Substitutions in a minibinder against an aphid MADF domain-containing protein

The target is a MADF domain-containing protein from Aphididae, with the sequence: MKFIHLYEIHEVLWNTIVPEYKNKHARQIALEKICNEMAIENFGVNEAKAKINNMRSAYCQEVKKLIASKHSETGTDSIYKPTVPWFNLMDSFPKSHVI

The starting binder, which serves as the first baseline, has the sequence: SPEELVDGLAEKVDFSDPNVVENFKALLRDRAKIEDEKFINEIADIVSVVHAYIQEPGYSKKGALMLQAFPFDKVRDYLEEREAKENN

In silico complex, binder last:
């Protein structure tokens, strides 16, 4: 959970509309700040990049399952519920907009 | 440069376009000169999910931004790795 919160606050790493997203140096600084705050032995920028990729890959798969579930012939109680703990940090739907 | 190639892709990609998956694949082949079909198909799968996600009523703007960044970041990493190999 600590890592996902650090990733979220460093918008340069995922917010494609901010100008700094296109700035390689700004992205490197953000990754270094995450590593310093994590303070884990052998956890550098490459490890942080790999963890971000794994998290986004998992998020992408959860979204795919959710969309497939919504388009099934079953009711809303059978809509796929994401299993990754941090999914709700990245994704929220108002309950009144289900279907 | 990898950064410039990715910036060019981002300017030409519209995730709401029904043809975005095939358009993105063509850009990877023609503009980025990527021949690795396994990688191209991996990116295409992500782009397909992004396109589908932003069609859903009430989608999260934050989630959409993170999903949109994903294929571009993967392409950038691929191009940087390719450039590093060419310089060795």
């Amino acid at each position: 959970m600590k890592f996902i919160h650090l990733y979220e606050i460093h918008e340069v790493l995922w917010n494609t509309i901010v100008p700094e997203y296109k700035n390689k140096h700004a992205r490197q600084i953000a990754l270094e700040k995450i590593c310093n705050e994590m303070a884990i032995e052998n956890f550098g920028v490459n490890e942080a990049k790999a963890k971000i990729n794994n998290m986004r890959s998992a998020y992408c798969q959860e979204v795919k399952k959710l969309i497939a579930s919504k388009h099934s012939e079953t009711g809303t109680d059978s809509i796929y519920k994401p299993t990754v703990p941090w999914f709700n940090l990245m994704d929220s739907f108002p309950k009144s907009h289900v279907i | 440069s990898p950064e410039e190639l990715v910036d060019g892709l981002a300017e030409k990609v519209d995730f709401s376009d029904p043809n975005v998956v095939e358009n993105f694949k063509a850009l990877l082949r023609d503009r980025a000169k990527i021949e690795d079909e396994k990688f191209i198909n991996e990116i295409a799968d992500i782009v397909s999910v992004v396109h589908a996600y932003i069609q859903e009523p009430g989608y999260s703007k934050k989630g959409a931004l993170m999903l949109q960044a994903f294929p571009f970041d993967k392409v950038r990493d691929y191009l940087e790795e390719r450039e590093a190999k060419e310089n060795n």

All structures described here, and all gains, losses and ties in affinity, are computed rather than measured.

In the first round, D73→V in the binder's fourth helix decreases predicted affinity. The aspartate forms a hydrogen bond with target Y21 and a salt bridge with target R56. Valine still rests against R56 but can make neither polar interaction, which probably explains the loss.

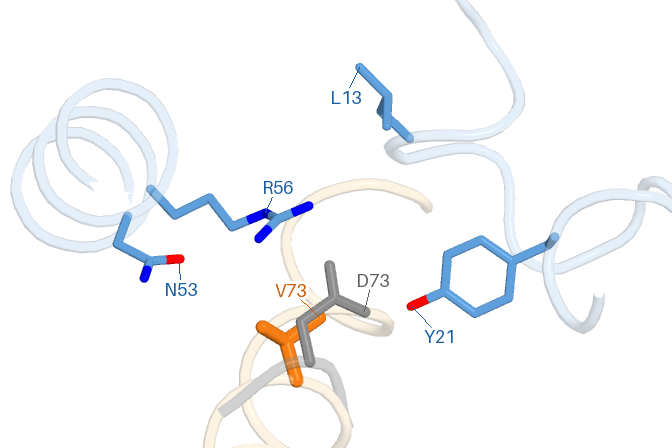
D73→V beside target Y21 and R56, with the old side chain gray, the new one orange and target residues blue. The close-ups each come from a single predicted structure, whose polar contacts are dashed; the description keeps to bonds found in a majority of the models.

With L65→A, in the same helix, the design is predicted to bind far more weakly. Leucine lies against target W14 and I17, whereas alanine keeps no steady contact, and the binder shifts position. This suggests that L65 is a hydrophobic anchor.

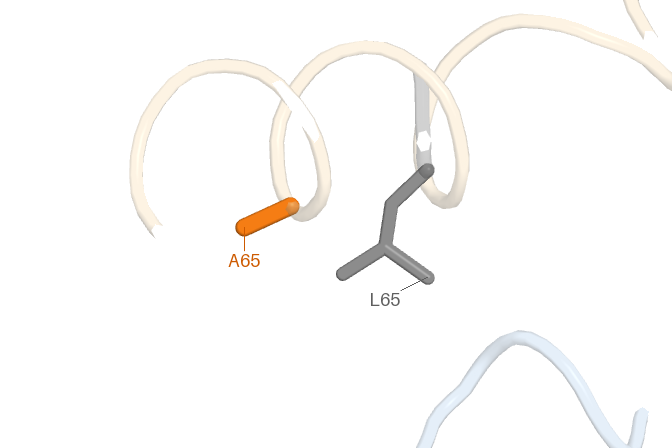
L65→A, with the old binder superimposed on the new pose.

The third round combines P57→V in a loop with A69→L in helix 4, and predicted affinity decreases. Neither residue at position 57 steadily engages the target. L69 keeps alanine's contact with target W14 but exchanges Y21 for T16, while binder E56 and S60 lose their contacts. Leucine may fit poorly here, although the substitutions are not separated.

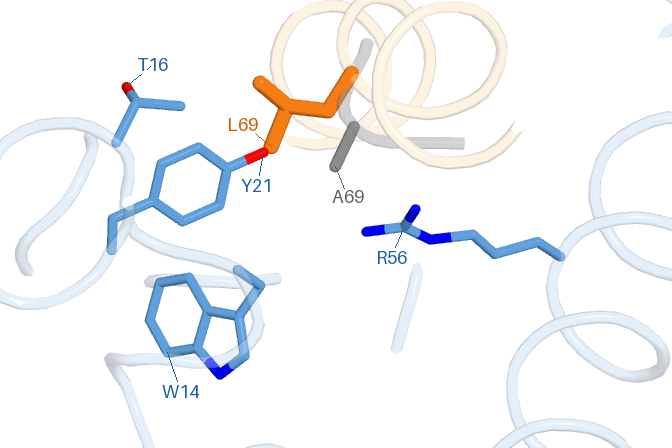
A69→L among target W14, T16, Y21 and R56.

Y53→L, in helix 3, increases predicted affinity and gives a new baseline. Leucine retains the hydrophobic contacts with target V63 and F93, giving up I67 and a hydrogen bond to D91. Binder S60 now bonds to the backbone of D91, and binder E80 forms a salt bridge with target K24. The smaller side chain may let the surrounding interface settle better.

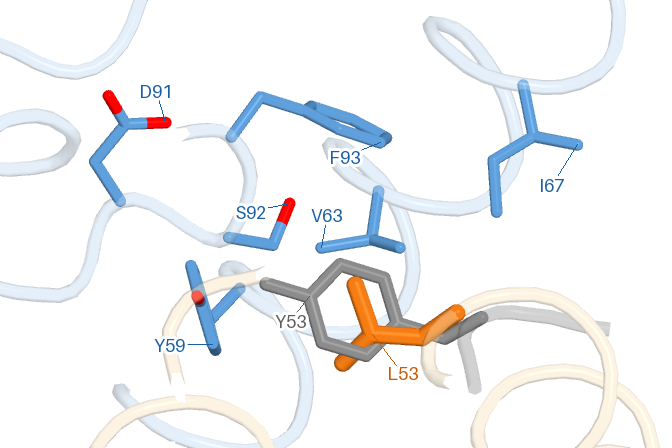
Y53→L with target V63, I67, D91 and F93.

On this baseline, D7→N in helix 1 and E35→T in a loop leave predicted affinity about the same, and are not kept. Asparagine meets target K22 as aspartate does, and position 35 has no steady contact in either form. A new salt bridge from binder E11 to K22 may be offset by loss of the S60 hydrogen bond.

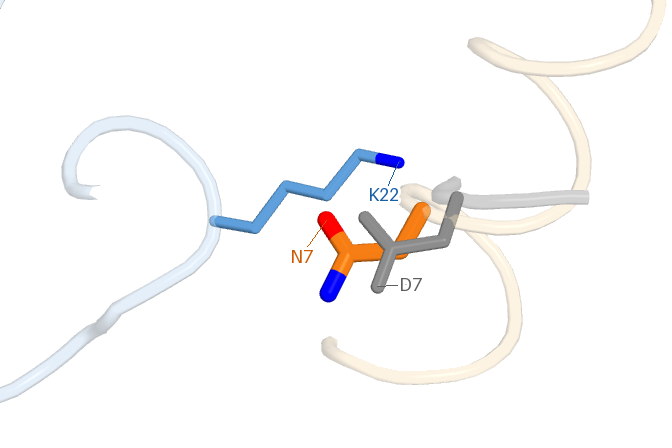
D7→N next to target K22.

Round six pairs the loop substitution S60→T with L65→F, and the design is predicted to bind more weakly. Threonine only grazes target D91, losing serine's hydrogen bond, and phenylalanine touches target W14 but not I17. Binder K62 also loses its salt bridge with target E8. Either substitution could be responsible.

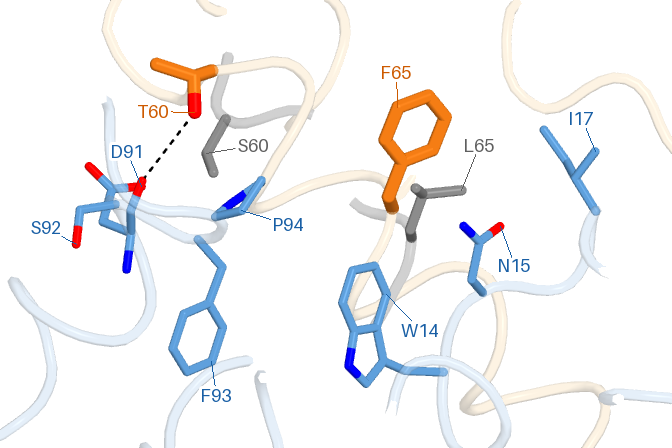
L65→F and S60→T with target W14, I17, D91 and S92.

When A69→G is made alone, predicted affinity decreases. Glycine's backbone forms a hydrogen bond with target Y21, but the methyl group that sits against W14 and Y21 is gone. That small nonpolar contact appears useful, and glycine may also destabilize the helix.

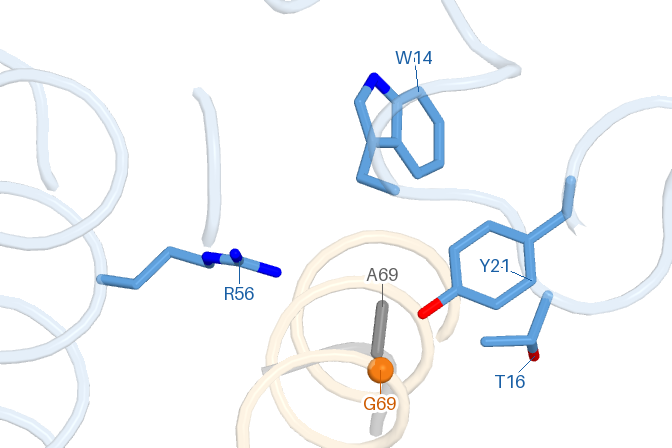
A69→G beside target W14, T16, Y21 and R56.

A69→L together with D77→S, also in helix 4, brings a large decrease in predicted affinity. Leucine extends to target T16 and R56, yet binder D73 loses its hydrogen bond to target Y21, possibly through crowding. Serine meanwhile forfeits the salt bridge from D77 to target K49, so both changes may contribute.

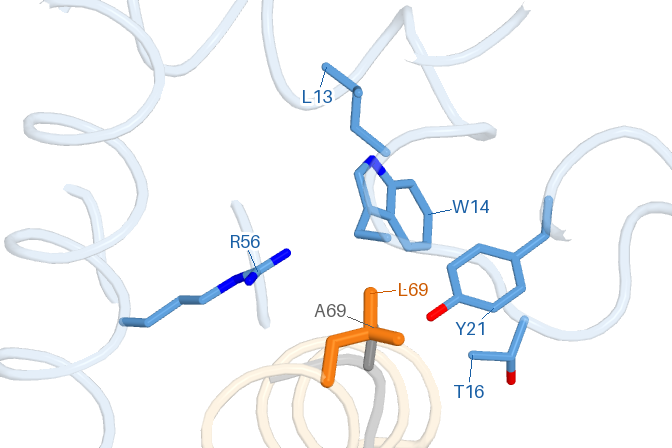
A69→L with target L13, W14, T16, Y21 and R56.

In round nine, I46→V in helix 3 and F70→M in helix 4 have no clear effect on predicted affinity, so the baseline stands. Valine makes steadier contact with target C60. Methionine preserves phenylalanine's contacts with target R56 and S57, though not N53, suggesting that an aromatic ring is not essential.

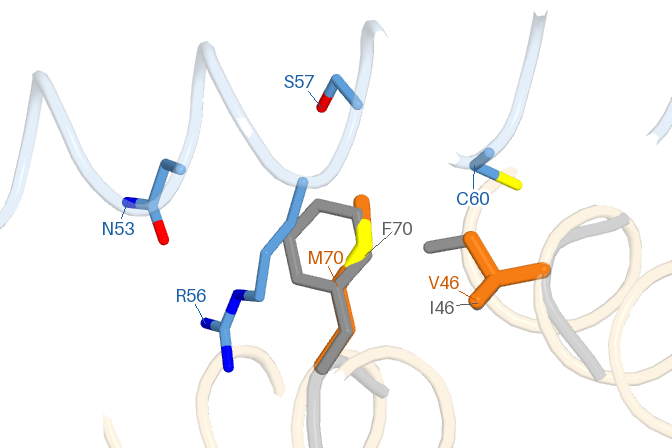
F70→M and I46→V near target N53, R56, S57 and C60.

Combining A69→G with F70→M gives a design predicted to bind more weakly. Methionine lies along target R56, S57 and C60, but glycine loses target W14 and only brushes Y21. The salt bridge from binder D77 also disappears. Since glycine alone is unfavorable, it is the likelier cause.

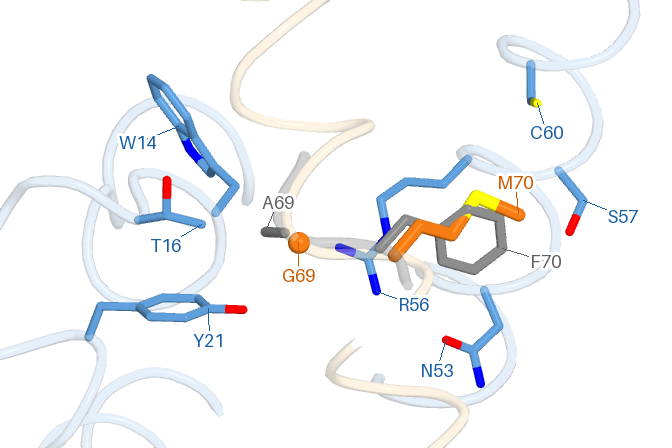
F70→M and A69→G with target W14, Y21, R56, S57 and C60.

The helix 4 substitutions M66→Y and R76→E decrease predicted affinity. Tyrosine keeps methionine's contacts with target Y7, W14 and M90, but not E8. E76 turns a like-charge encounter with target R27 into a salt bridge, while binder E3 loses its own bridge to R27. The charge reversal may merely swap partners, or tyrosine may fit less well than flexible methionine.

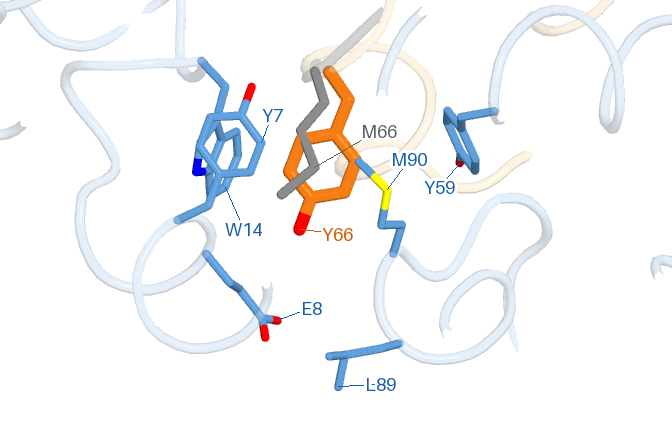
M66→Y among target Y7, E8, W14 and M90.

Round twelve introduces L65→R and R76→A, and predicted affinity decreases sharply. Arginine makes only glancing contact with target W14 and I17, a nonpolar patch that probably suits its charge poorly. A76 no longer reaches target R27, and binder E3 again loses its bridge there. The result agrees with an anchoring role for L65, without isolating it.

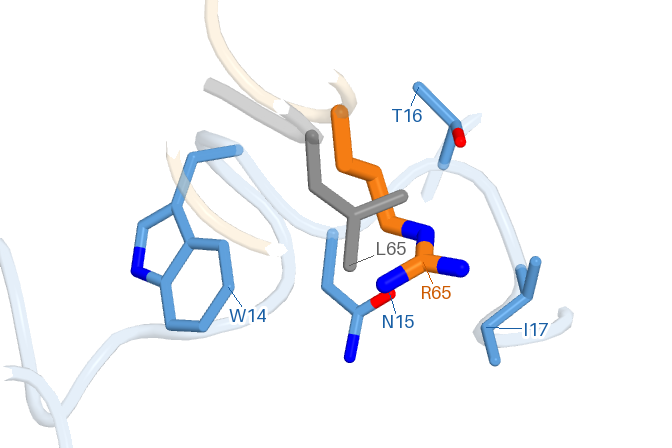
L65→R beside target W14, N15, T16 and I17.

With D7→N and A10→L, both in helix 1, the design is predicted to bind more tightly, and both join L53 in the baseline. Alanine has no steady contact, whereas leucine reaches target T16, Y21 and K22. N7 stays against K22, which gains a salt bridge from binder E11. That bridge also appears in the neutral round containing D7→N, so added burial by L10 is the likelier explanation, though it is not tested alone.

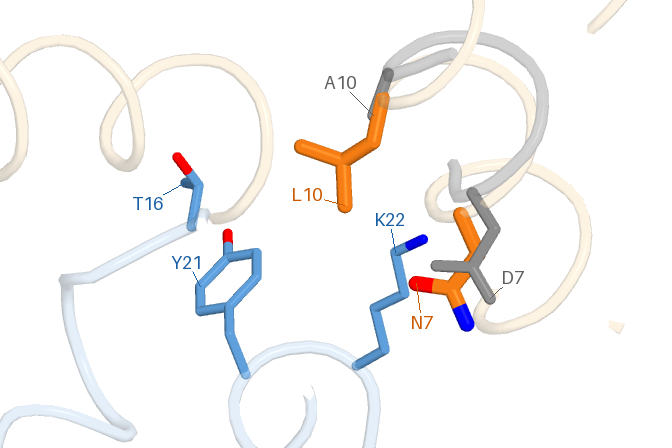
A10→L and D7→N with target T16, Y21 and K22.

E3→M and E11→Q, in the same helix, decrease predicted affinity from this baseline. Methionine remains against target K24 but cannot pair with R27, and glutamine gives up the salt bridge to target K22. Removing negative charge opposite this basic surface plausibly accounts for the decline.

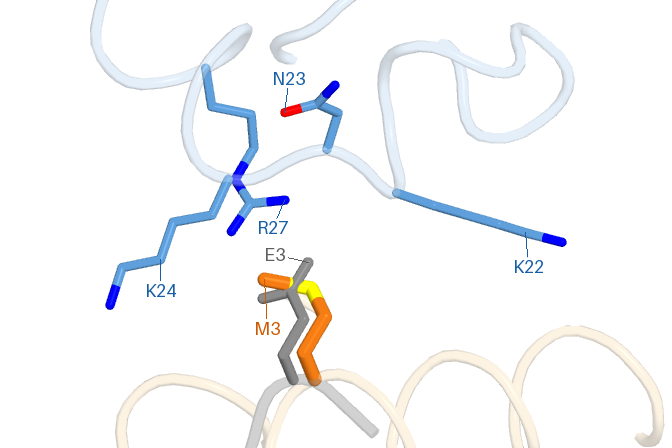
E3→M near target K22, N23, K24 and R27.

In round fifteen, L10→F accompanies G63→I in helix 4, and the design is predicted to bind much more weakly. Isoleucine presses against target Y59 and F87, where glycine only skims Y59 and M90. The binder shifts, F10 has no steady contact, and binder N7 and E11 lose target K22. Added bulk at either site could displace helix 1.

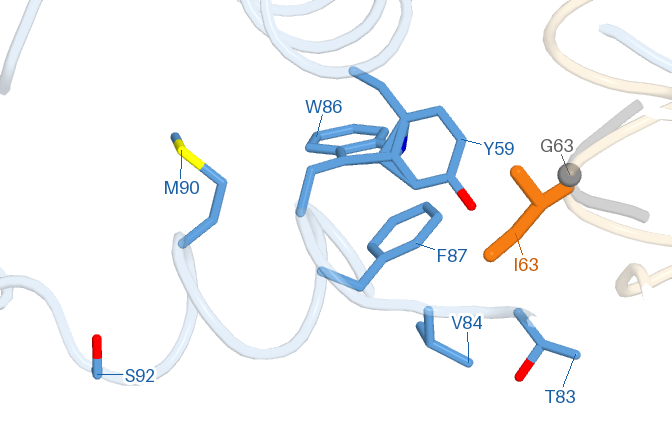
G63→I with target Y59, F87 and M90.

L67→F and E80→K, both in helix 4, cause a large decrease in predicted affinity. Phenylalanine touches target Y59 and C60 just as leucine does. Lysine loses the salt bridge to target K24 and sits near the positive R27 and K49, while binder D77 loses its bridge to K49. Repulsion is a plausible cause, although a cost from the larger ring cannot be excluded.

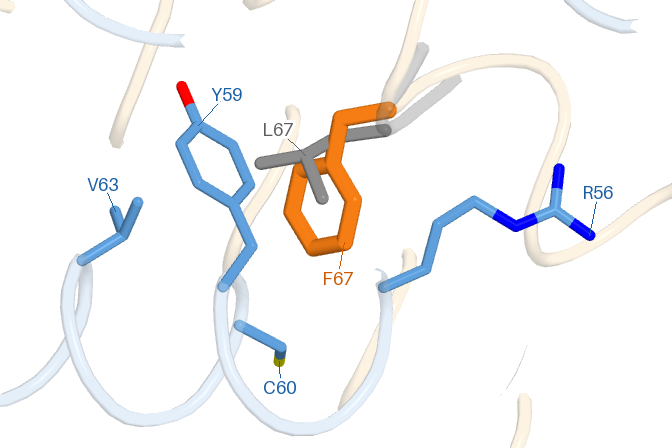
L67→F beside target R56, Y59, C60 and V63.

After D73→Y, the design is predicted to bind far more weakly. Like valine, tyrosine contacts target R56 without the salt bridge or the hydrogen bond to Y21. Binder D77 also loses target K49. Losses with both a small and a large uncharged residue point to the carboxylate as the important feature.

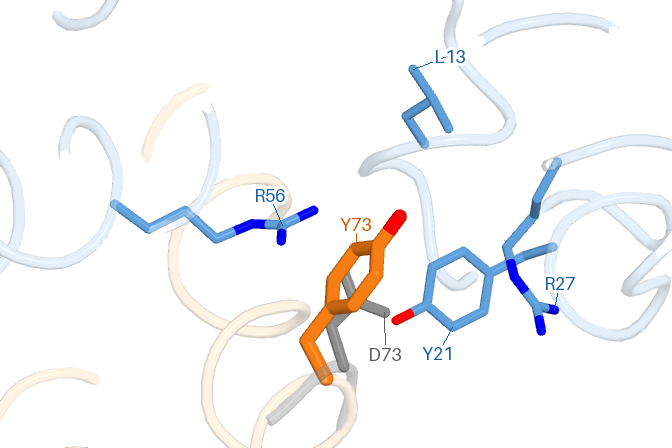
D73→Y with target L13, Y21, R27 and R56.

The best design overall carries D7→N, A10→L and Y53→L, and is predicted to bind far more tightly than the start. Its sequence is: SPEELVNGLLEKVDFSDPNVVENFKALLRDRAKIEDEKFINEIADIVSVVHALIQEPGYSKKGALMLQAFPFDKVRDYLEEREAKENN

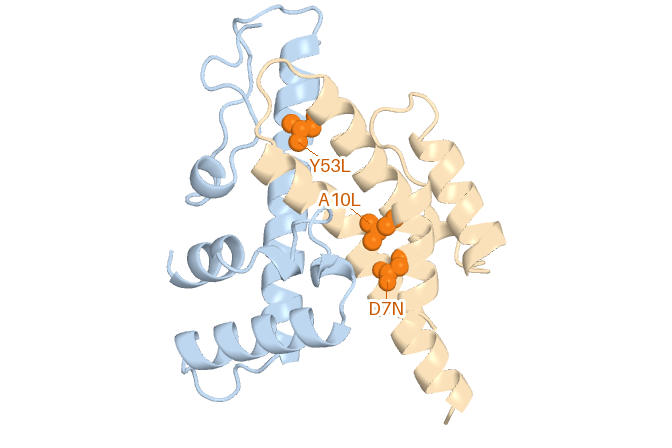
The final complex, with the target pale blue, the binder pale orange and the substituted side chains as orange spheres.

The predictions favor a binder whose fourth helix covers the region around target W14 with closely fitting nonpolar side chains: leucine at 65, alanine at 69 and, less certainly, methionine at 66. Binder V49, L53 and L67 extend this surface over target Y59, C60 and V63, with leucine preferred to tyrosine at 53. Binder position 70 appears to accept phenylalanine or methionine, and leucine at 10, introduced alongside N7, adds contact around target Y21.

Around this core, the predictions favor acidic residues facing the target's basic ones. The clearest case is binder D73 with target R56 and Y21, while paired substitutions support binder E3, E11, D77 and E80 opposite target R27, K22, K49 and K24, respectively. They argue against removing or reversing these charges, shortening or charging L65, replacing A69 with glycine or leucine, and enlarging L10 and G63 together.